# Substitutions in a minibinder against a Spirosoma TonB C-terminal domain-containing protein

The target was a TonB C-terminal domain-containing protein from Spirosoma pollinicola.

Target sequence: MNPFGTYLRQNMKYPQAARQAQKEGKVFVNFIVNERGGIEEARVLKSLDSELDAEAVRLVQRMPAWTPGKVNGSVVACRYNLPIPFDL

Starting minibinder sequence: EKKINFIEANQQITEILEEIAEESEDLEDDAYDLMDKLSELQQEFEEEYEEYDYPDGVIYDDGNPIFVVIKDIYKQLKKLFKKYGGVEIELIR

All structures and binding effects described here were computed rather than measured, so however plausible, they remain predictions.

## Step 1: E22K and D56E

In the starting design, the initial template, Glu22 of the first helix lay against the target's Leu45. The binder's loop residue Asp56 touched target Asn72 and hydrogen-bonded to the backbone of Gly73. Together, E22K and D56E were predicted to diminish binding severely.

The variant could not be placed reliably on the target, leaving no contacts to interpret. Either the charge reversal or the longer loop side chain could have been responsible, and both were dropped.

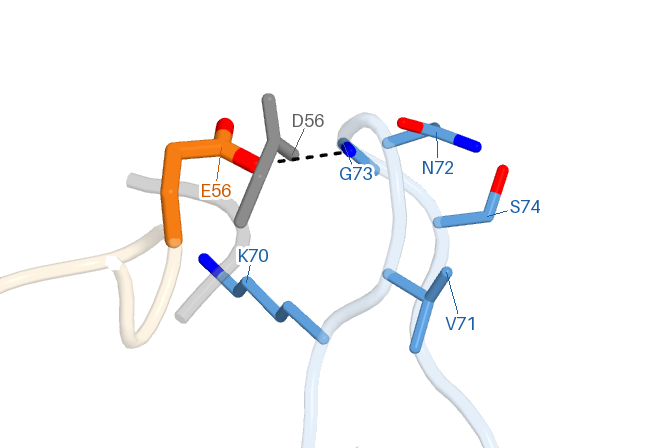
D56E near target residues Lys70 to Ser74, with the old side chain in gray, the new one in orange and the target's residues in blue. In every panel, a dashed line is a polar contact in that particular model; only those that persist from model to model count as bonds in the text.

## Step 2: Q42M and E46G

Both substitutions fell in the binder's second helix, where Gln42 packed against target Tyr80 and Glu46 grazed target Trp66 and Thr67. The pair ranked far worse than the template.

Met42 still reached Tyr80, while Gly46 made no lasting contact. Glycine tends to destabilize helices, which offered one explanation, but its effect could not be separated from that of the methionine.

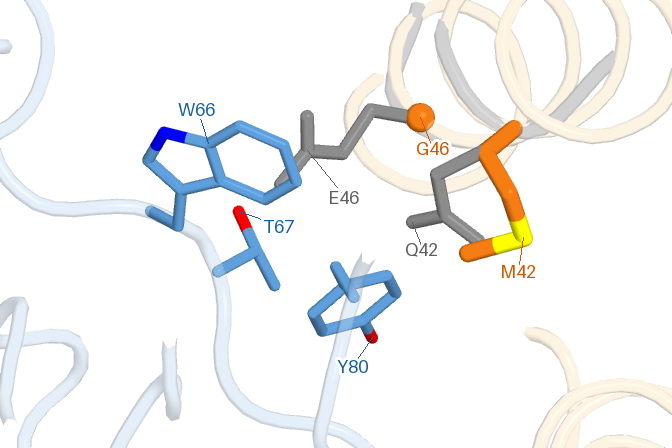
Q42M and E46G with target residues Trp66, Thr67 and Tyr80.

## Step 3: Y32F

Tyr32, on the binder's second helix, rested on the target's Phe28, Leu45 and Lys46. Removing its hydroxyl was expected to enhance affinity, and this variant became the template.

Phe32 kept all three partners, and farther along the helix Gln43 gained a hydrogen bond to target Asn2. The patch around Phe28 and Leu45 was nonpolar, so it probably suited a plain aromatic ring better than one with a hydroxyl that is costly to remove from water.

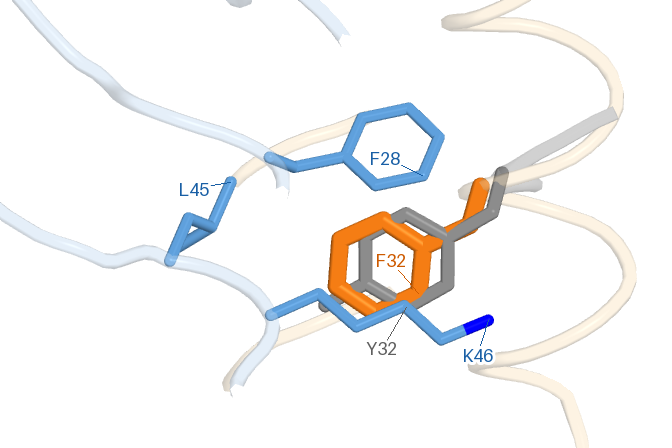
Y32F with target residues Phe28, Leu45 and Lys46.

## Step 4: E8L and Q42N

Glu8 in the binder's first helix leaned on target Val71, and Gln42 in the second on target Tyr80. With leucine and asparagine in their places, the design outperformed the template in silico, and both were carried forward.

Each new residue retained its predecessor's partner, and binder Glu46 picked up a hydrogen bond to target Thr67. Leucine is a more natural neighbor for valine than a charged glutamate is, although the shorter amide at position 42 may have contributed just as much.

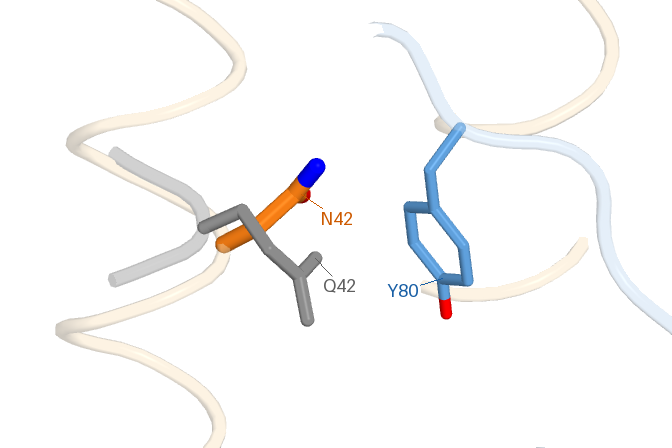
Q42N beside target Tyr80.

## Step 5: D36S and L91V

Asp36 of the binder's second helix formed a salt bridge with target Lys26, whereas Leu91, in a loop near the binder's C-terminus, had no consistent target contact. The double variant was predicted to bind worse and was set aside.

Ser36 only brushed the target's Lys26, Phe28 and Pro83, and Val91 stayed off the interface. The hydrogen bond from binder Gln43 to target Asn2 disappeared, though binder Glu28 gained a salt bridge to target Lys46 and binder Asp56 a hydrogen bond to the target's Asn72 backbone. These mixed changes did not identify which substitution carried the cost.

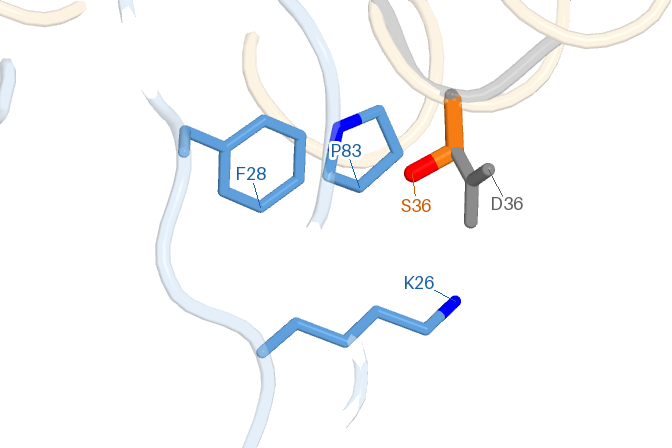
D36S with target residues Lys26, Phe28 and Pro83.

## Step 6: T14I and E18D

These positions lay one turn apart on the binder's first helix. Thr14 skimmed target Arg79 and Asn81, while Glu18 hydrogen-bonded to target Asn30 and Asn81 and also packed against the latter. The two substitutions were expected to reduce affinity sharply.

No trustworthy binding arrangement emerged. Aspartate may have held its charge in an awkward place, or isoleucine may have fitted poorly beside polar residues, but neither was tried alone. The template stood.

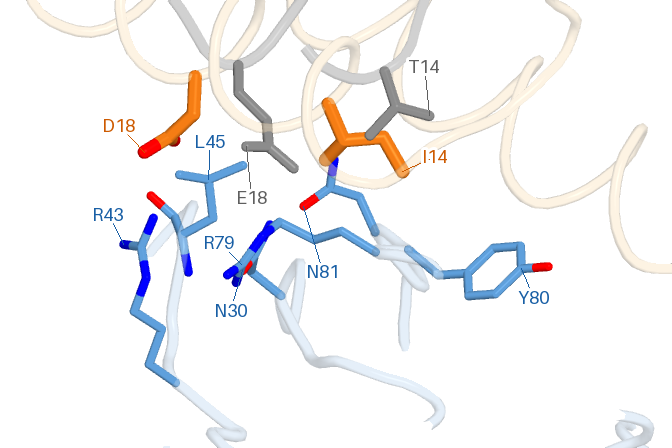
E18D and T14I, laid onto the earlier design's pose, with target residues Asn30, Arg43, Leu45, Arg79, Tyr80 and Asn81.

## Step 7: E18T and F67Y

Binder Glu18, with its hydrogen bonds to target Asn30 and Asn81, now became threonine, and Phe67, off the interface in the third helix, became tyrosine. This combination was predicted to boost binding and took over as the template.

Thr18 kept only the hydrogen bond to Asn81, and Tyr67 found no steady target partner. The binder's Thr14 settled against target Tyr80, its Glu28 formed a salt bridge with target Lys46, and its Asp36 added packing against target Lys26. The bond from binder Glu46 to target Thr67 was lost. A small, neutral hydrogen-bonding residue may have let the helices seat more closely, though an indirect contribution from Tyr67 remained possible.

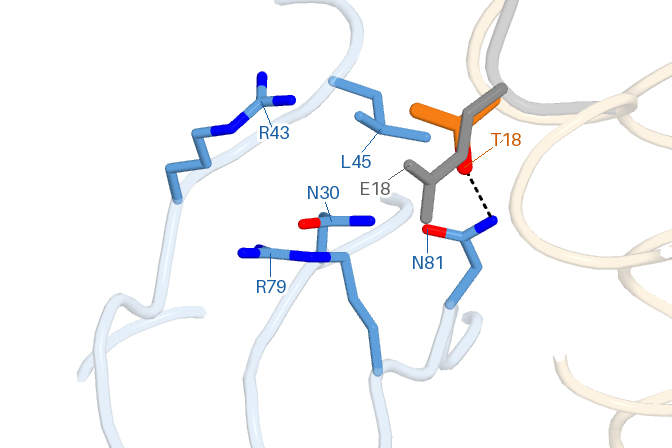
E18T with target residues Asn30, Arg43, Leu45, Arg79 and Asn81.

## Step 8: F6Y and V58F

Neither Phe6 in the binder's first helix nor Val58 in its second strand made sustained contact with the target. Changing both left the ranking essentially where it was.

Tyr6 and Phe58 likewise stayed clear of the interface, which probably explained why the added hydroxyl and ring mattered so little. Neither was retained.

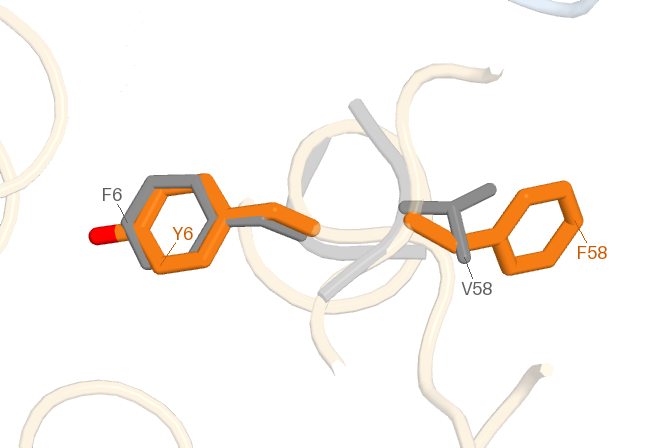
V58F and F6Y, with no target residue close enough to be drawn.

## Step 9: M35I

Met35, a turn beyond Phe32 on the binder's second helix, packed against target Phe28, Leu45 and Asn81. Isoleucine there was predicted to bind about equally well, so methionine stayed.

Ile35 held on to Phe28 and Asn81 but no longer reached Leu45. The shorter, branched hydrophobic side chain apparently covered enough of the patch, perhaps because the binder's Phe32 also lay over Leu45.

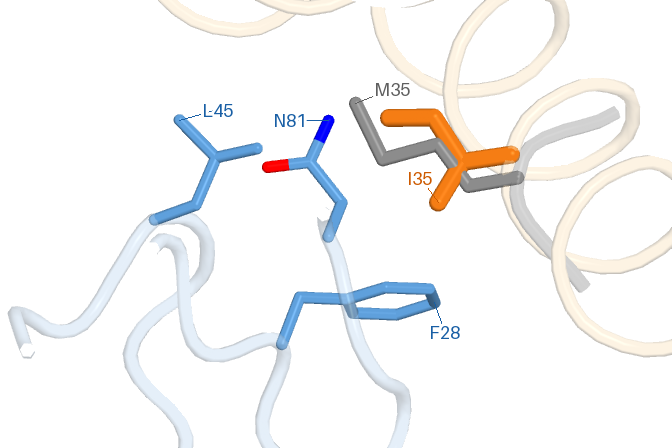
M35I with target residues Phe28, Leu45 and Asn81.

## Step 10: Q43V

Gln43 reached from the binder's second helix to the target's N-terminus, hydrogen-bonding to Asn2 and packing against Phe4. The valine variant underperformed in silico by a wide margin and was discarded.

Val43 made only glancing contact with target Asn2, Phe4 and Trp66, and the binder shifted. Its Thr18 gained contact with target Leu45, but its Ile7 came off Val71, its Glu28 lost the salt bridge to Lys46, and its Asp56 lost the bond to the Gly73 backbone. Glutamine's length and amide therefore seemed to help position the whole binder, a job for which a short, nonpolar side chain was poorly equipped.

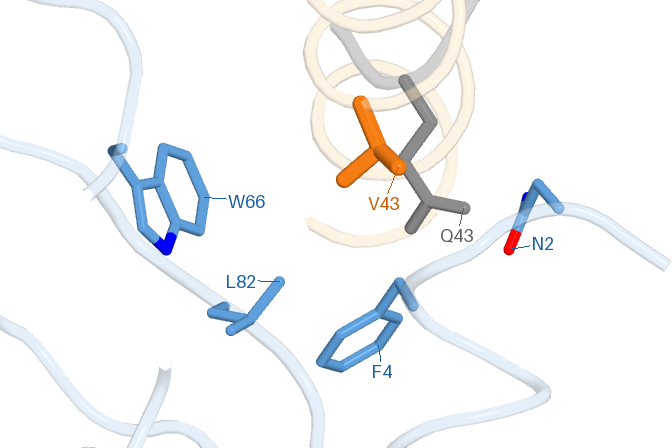
Q43V with target residues Asn2, Phe4, Trp66 and Leu82.

## Step 11: D36S

The serine substitution returned on its own. In this template, binder Asp36 formed a salt bridge with target Lys26 and packed against both Lys26 and Pro83. Predicted affinity hardly moved, and aspartate was kept.

Ser36 again merely grazed the target's Lys26, Phe28 and Pro83. The salt bridge thus appeared dispensable, perhaps because water competes well for such charges. This cast suspicion on L91V in step 5, although the template had changed in between.

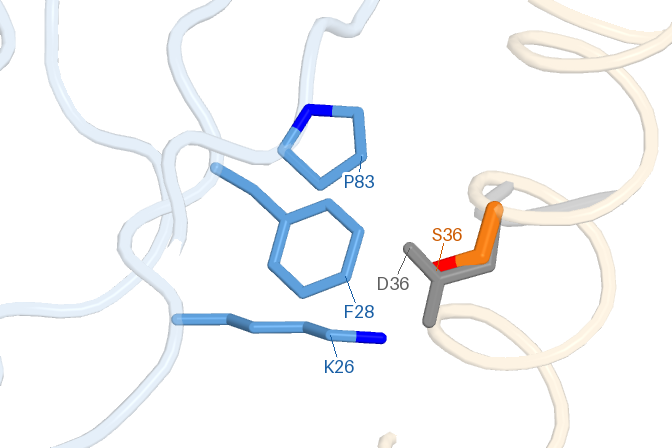
D36S beside the target's Lys26, Phe28 and Pro83.

## Step 12: V58F

Val58, the binder strand residue with no regular target partner, was changed to phenylalanine alone. The variant ranked level with the template and was not adopted.

Phe58 remained out of contact, while nearby Asp56 lost its hydrogen bond to the target's Gly73 backbone. That bond evidently counted for little by itself.

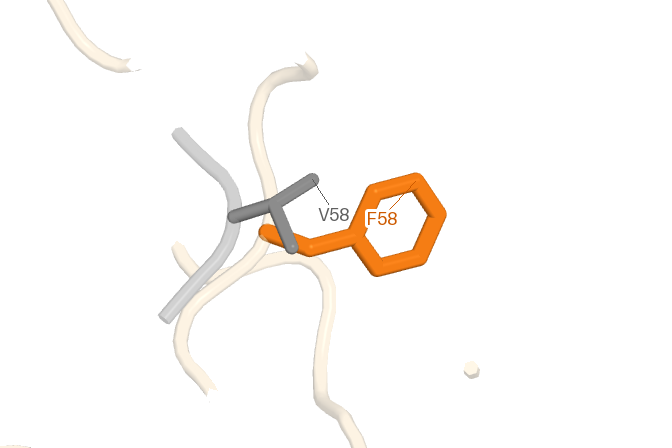
V58F, with no target residue within drawing range.

## Step 13: K3R and M35I

Lys3 lay off the interface in the binder's first strand, and Met35 touched the target's Phe28, Leu45 and Asn81. Substituting both had no appreciable effect on predicted binding, leaving the template unchanged.

Arg3 preserved the positive charge without engaging the target, and Ile35 again contacted Phe28 and Asn81 but not Leu45. Binder Thr14 also came away from target Tyr80, at no apparent cost.

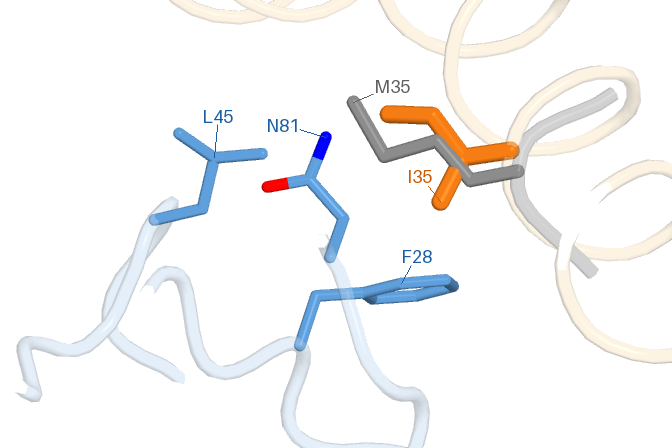
M35I beside the target's Phe28, Leu45 and Asn81.

## Step 14: L8F

Leu8 had packed against target Val71 since entering the binder's first helix in step 4. Enlarging it to phenylalanine was predicted to diminish binding, so leucine remained.

Phe8 still touched Val71, and the contacts alone did not explain the decline. A rigid, flat ring may simply have fitted this small aliphatic partner less snugly.

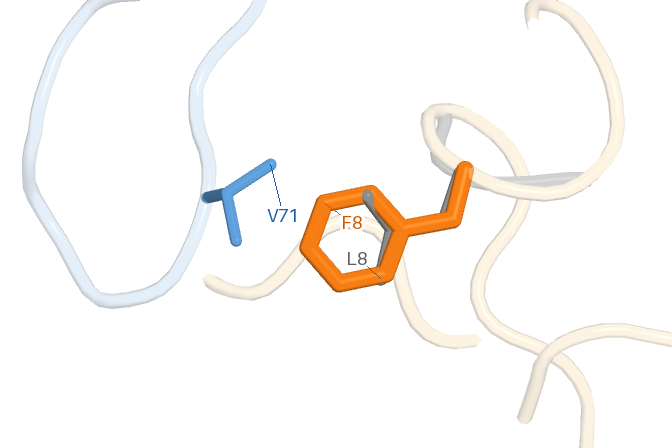
L8F beside target Val71.

## Step 15: I70L

Ile70 belonged to the binder's third helix and had no persistent contact with the target. Its leucine isomer performed much like the template in silico and was not taken forward.

Leu70 also stayed away from the interface, and this swap between hydrophobic residues of equal size presumably disturbed little.

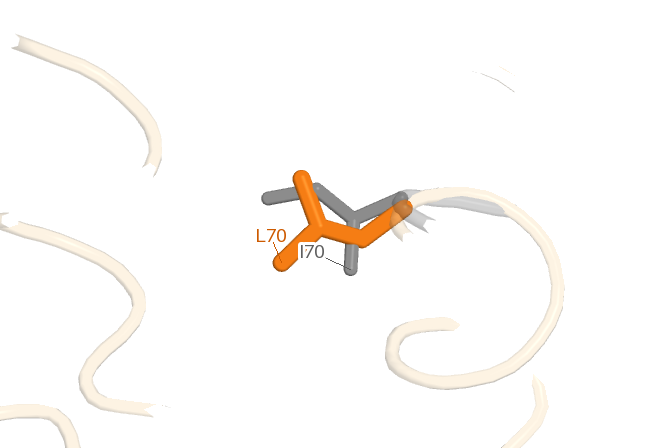
I70L, with no target residue near enough to show.

## Step 16: V58F and D62E

Val58 in the binder's second strand and Asp62 in a nearby loop both lacked steady target partners. Replacing them together was expected to leave affinity about the same, and the template was retained.

Neither Phe58 nor Glu62 engaged the target, consistent with the earlier indifference to phenylalanine at position 58 and with the conserved charge at 62.

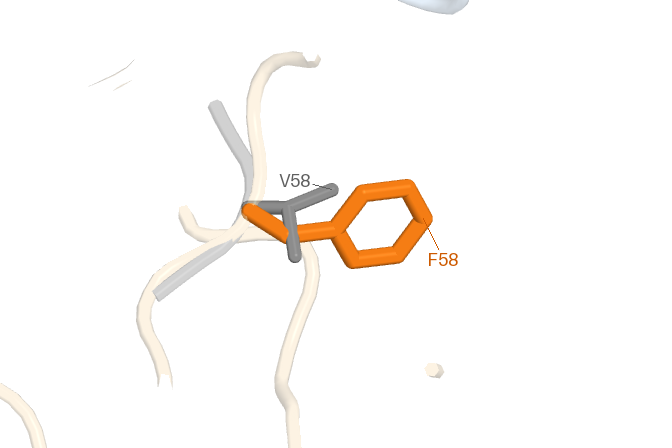
V58F, again with no target residue close enough to be drawn.

## Step 17: T18L

Thr18 in the binder's first helix hydrogen-bonded to target Asn81. With leucine in its place, the design ranked worse, and the substitution was rejected.

Leu18 packed against target Asn30 and Leu45 but could not form the hydrogen bond, and binder Glu22 lost its own contact with Leu45. The larger side chain seemed to trade a useful polar interaction for packing that displaced a neighbor's.

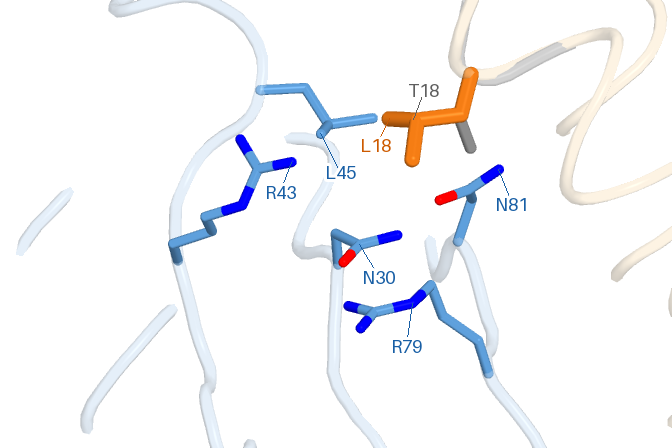
T18L with target residues Asn30, Arg43, Leu45, Arg79 and Asn81.

## The final design and the target's preferences

The best design overall was the template from step 7, carrying E8L, E18T, Y32F, Q42N and F67Y. It was predicted to bind far better than the starting design, with a confidently modelled interface.

Final minibinder sequence: EKKINFILANQQITEILTEIAEESEDLEDDAFDLMDKLSELNQEFEEEYEEYDYPDGVIYDDGNPIYVVIKDIYKQLKKLFKKYGGVEIELIR

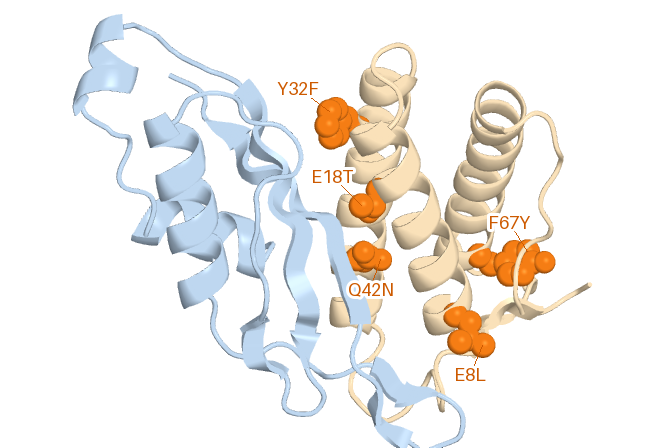
The whole final complex, with the target in pale blue, the binder in pale orange and the side chains that differ from the start as orange spheres.

The predictions favored nonpolar cover for the target's Phe28 and Leu45, supplied by phenylalanine rather than tyrosine at binder position 32 and by methionine or isoleucine at 35. Target Val71 was met by binder Ile7 and Leu8, with leucine preferred to phenylalanine at 8. Along the target strand from Cys78 to Pro83, the favored design used polar side chains: Gln11 bonded to the Arg79 backbone, Thr14 and Asn42 lay against Tyr80, Thr18 bonded to Asn81, and Ser39 touched Pro83. At the target's N-terminus, the predictions strongly preferred the long, polar Gln43 to valine for engaging Asn2 and Phe4.

Binder Glu22, Glu28 and Asp36 paired with target Arg43, Lys46 and Lys26, respectively, though the last pairing appeared optional. Leucine at binder position 18 was disfavored, as were the combinations E22K with D56E, Q42M with E46G, T14I with E18D and, less severely, D36S with L91V. Substitutions away from the interface at binder positions 3, 6, 58, 62 and 70 offered no predicted gain.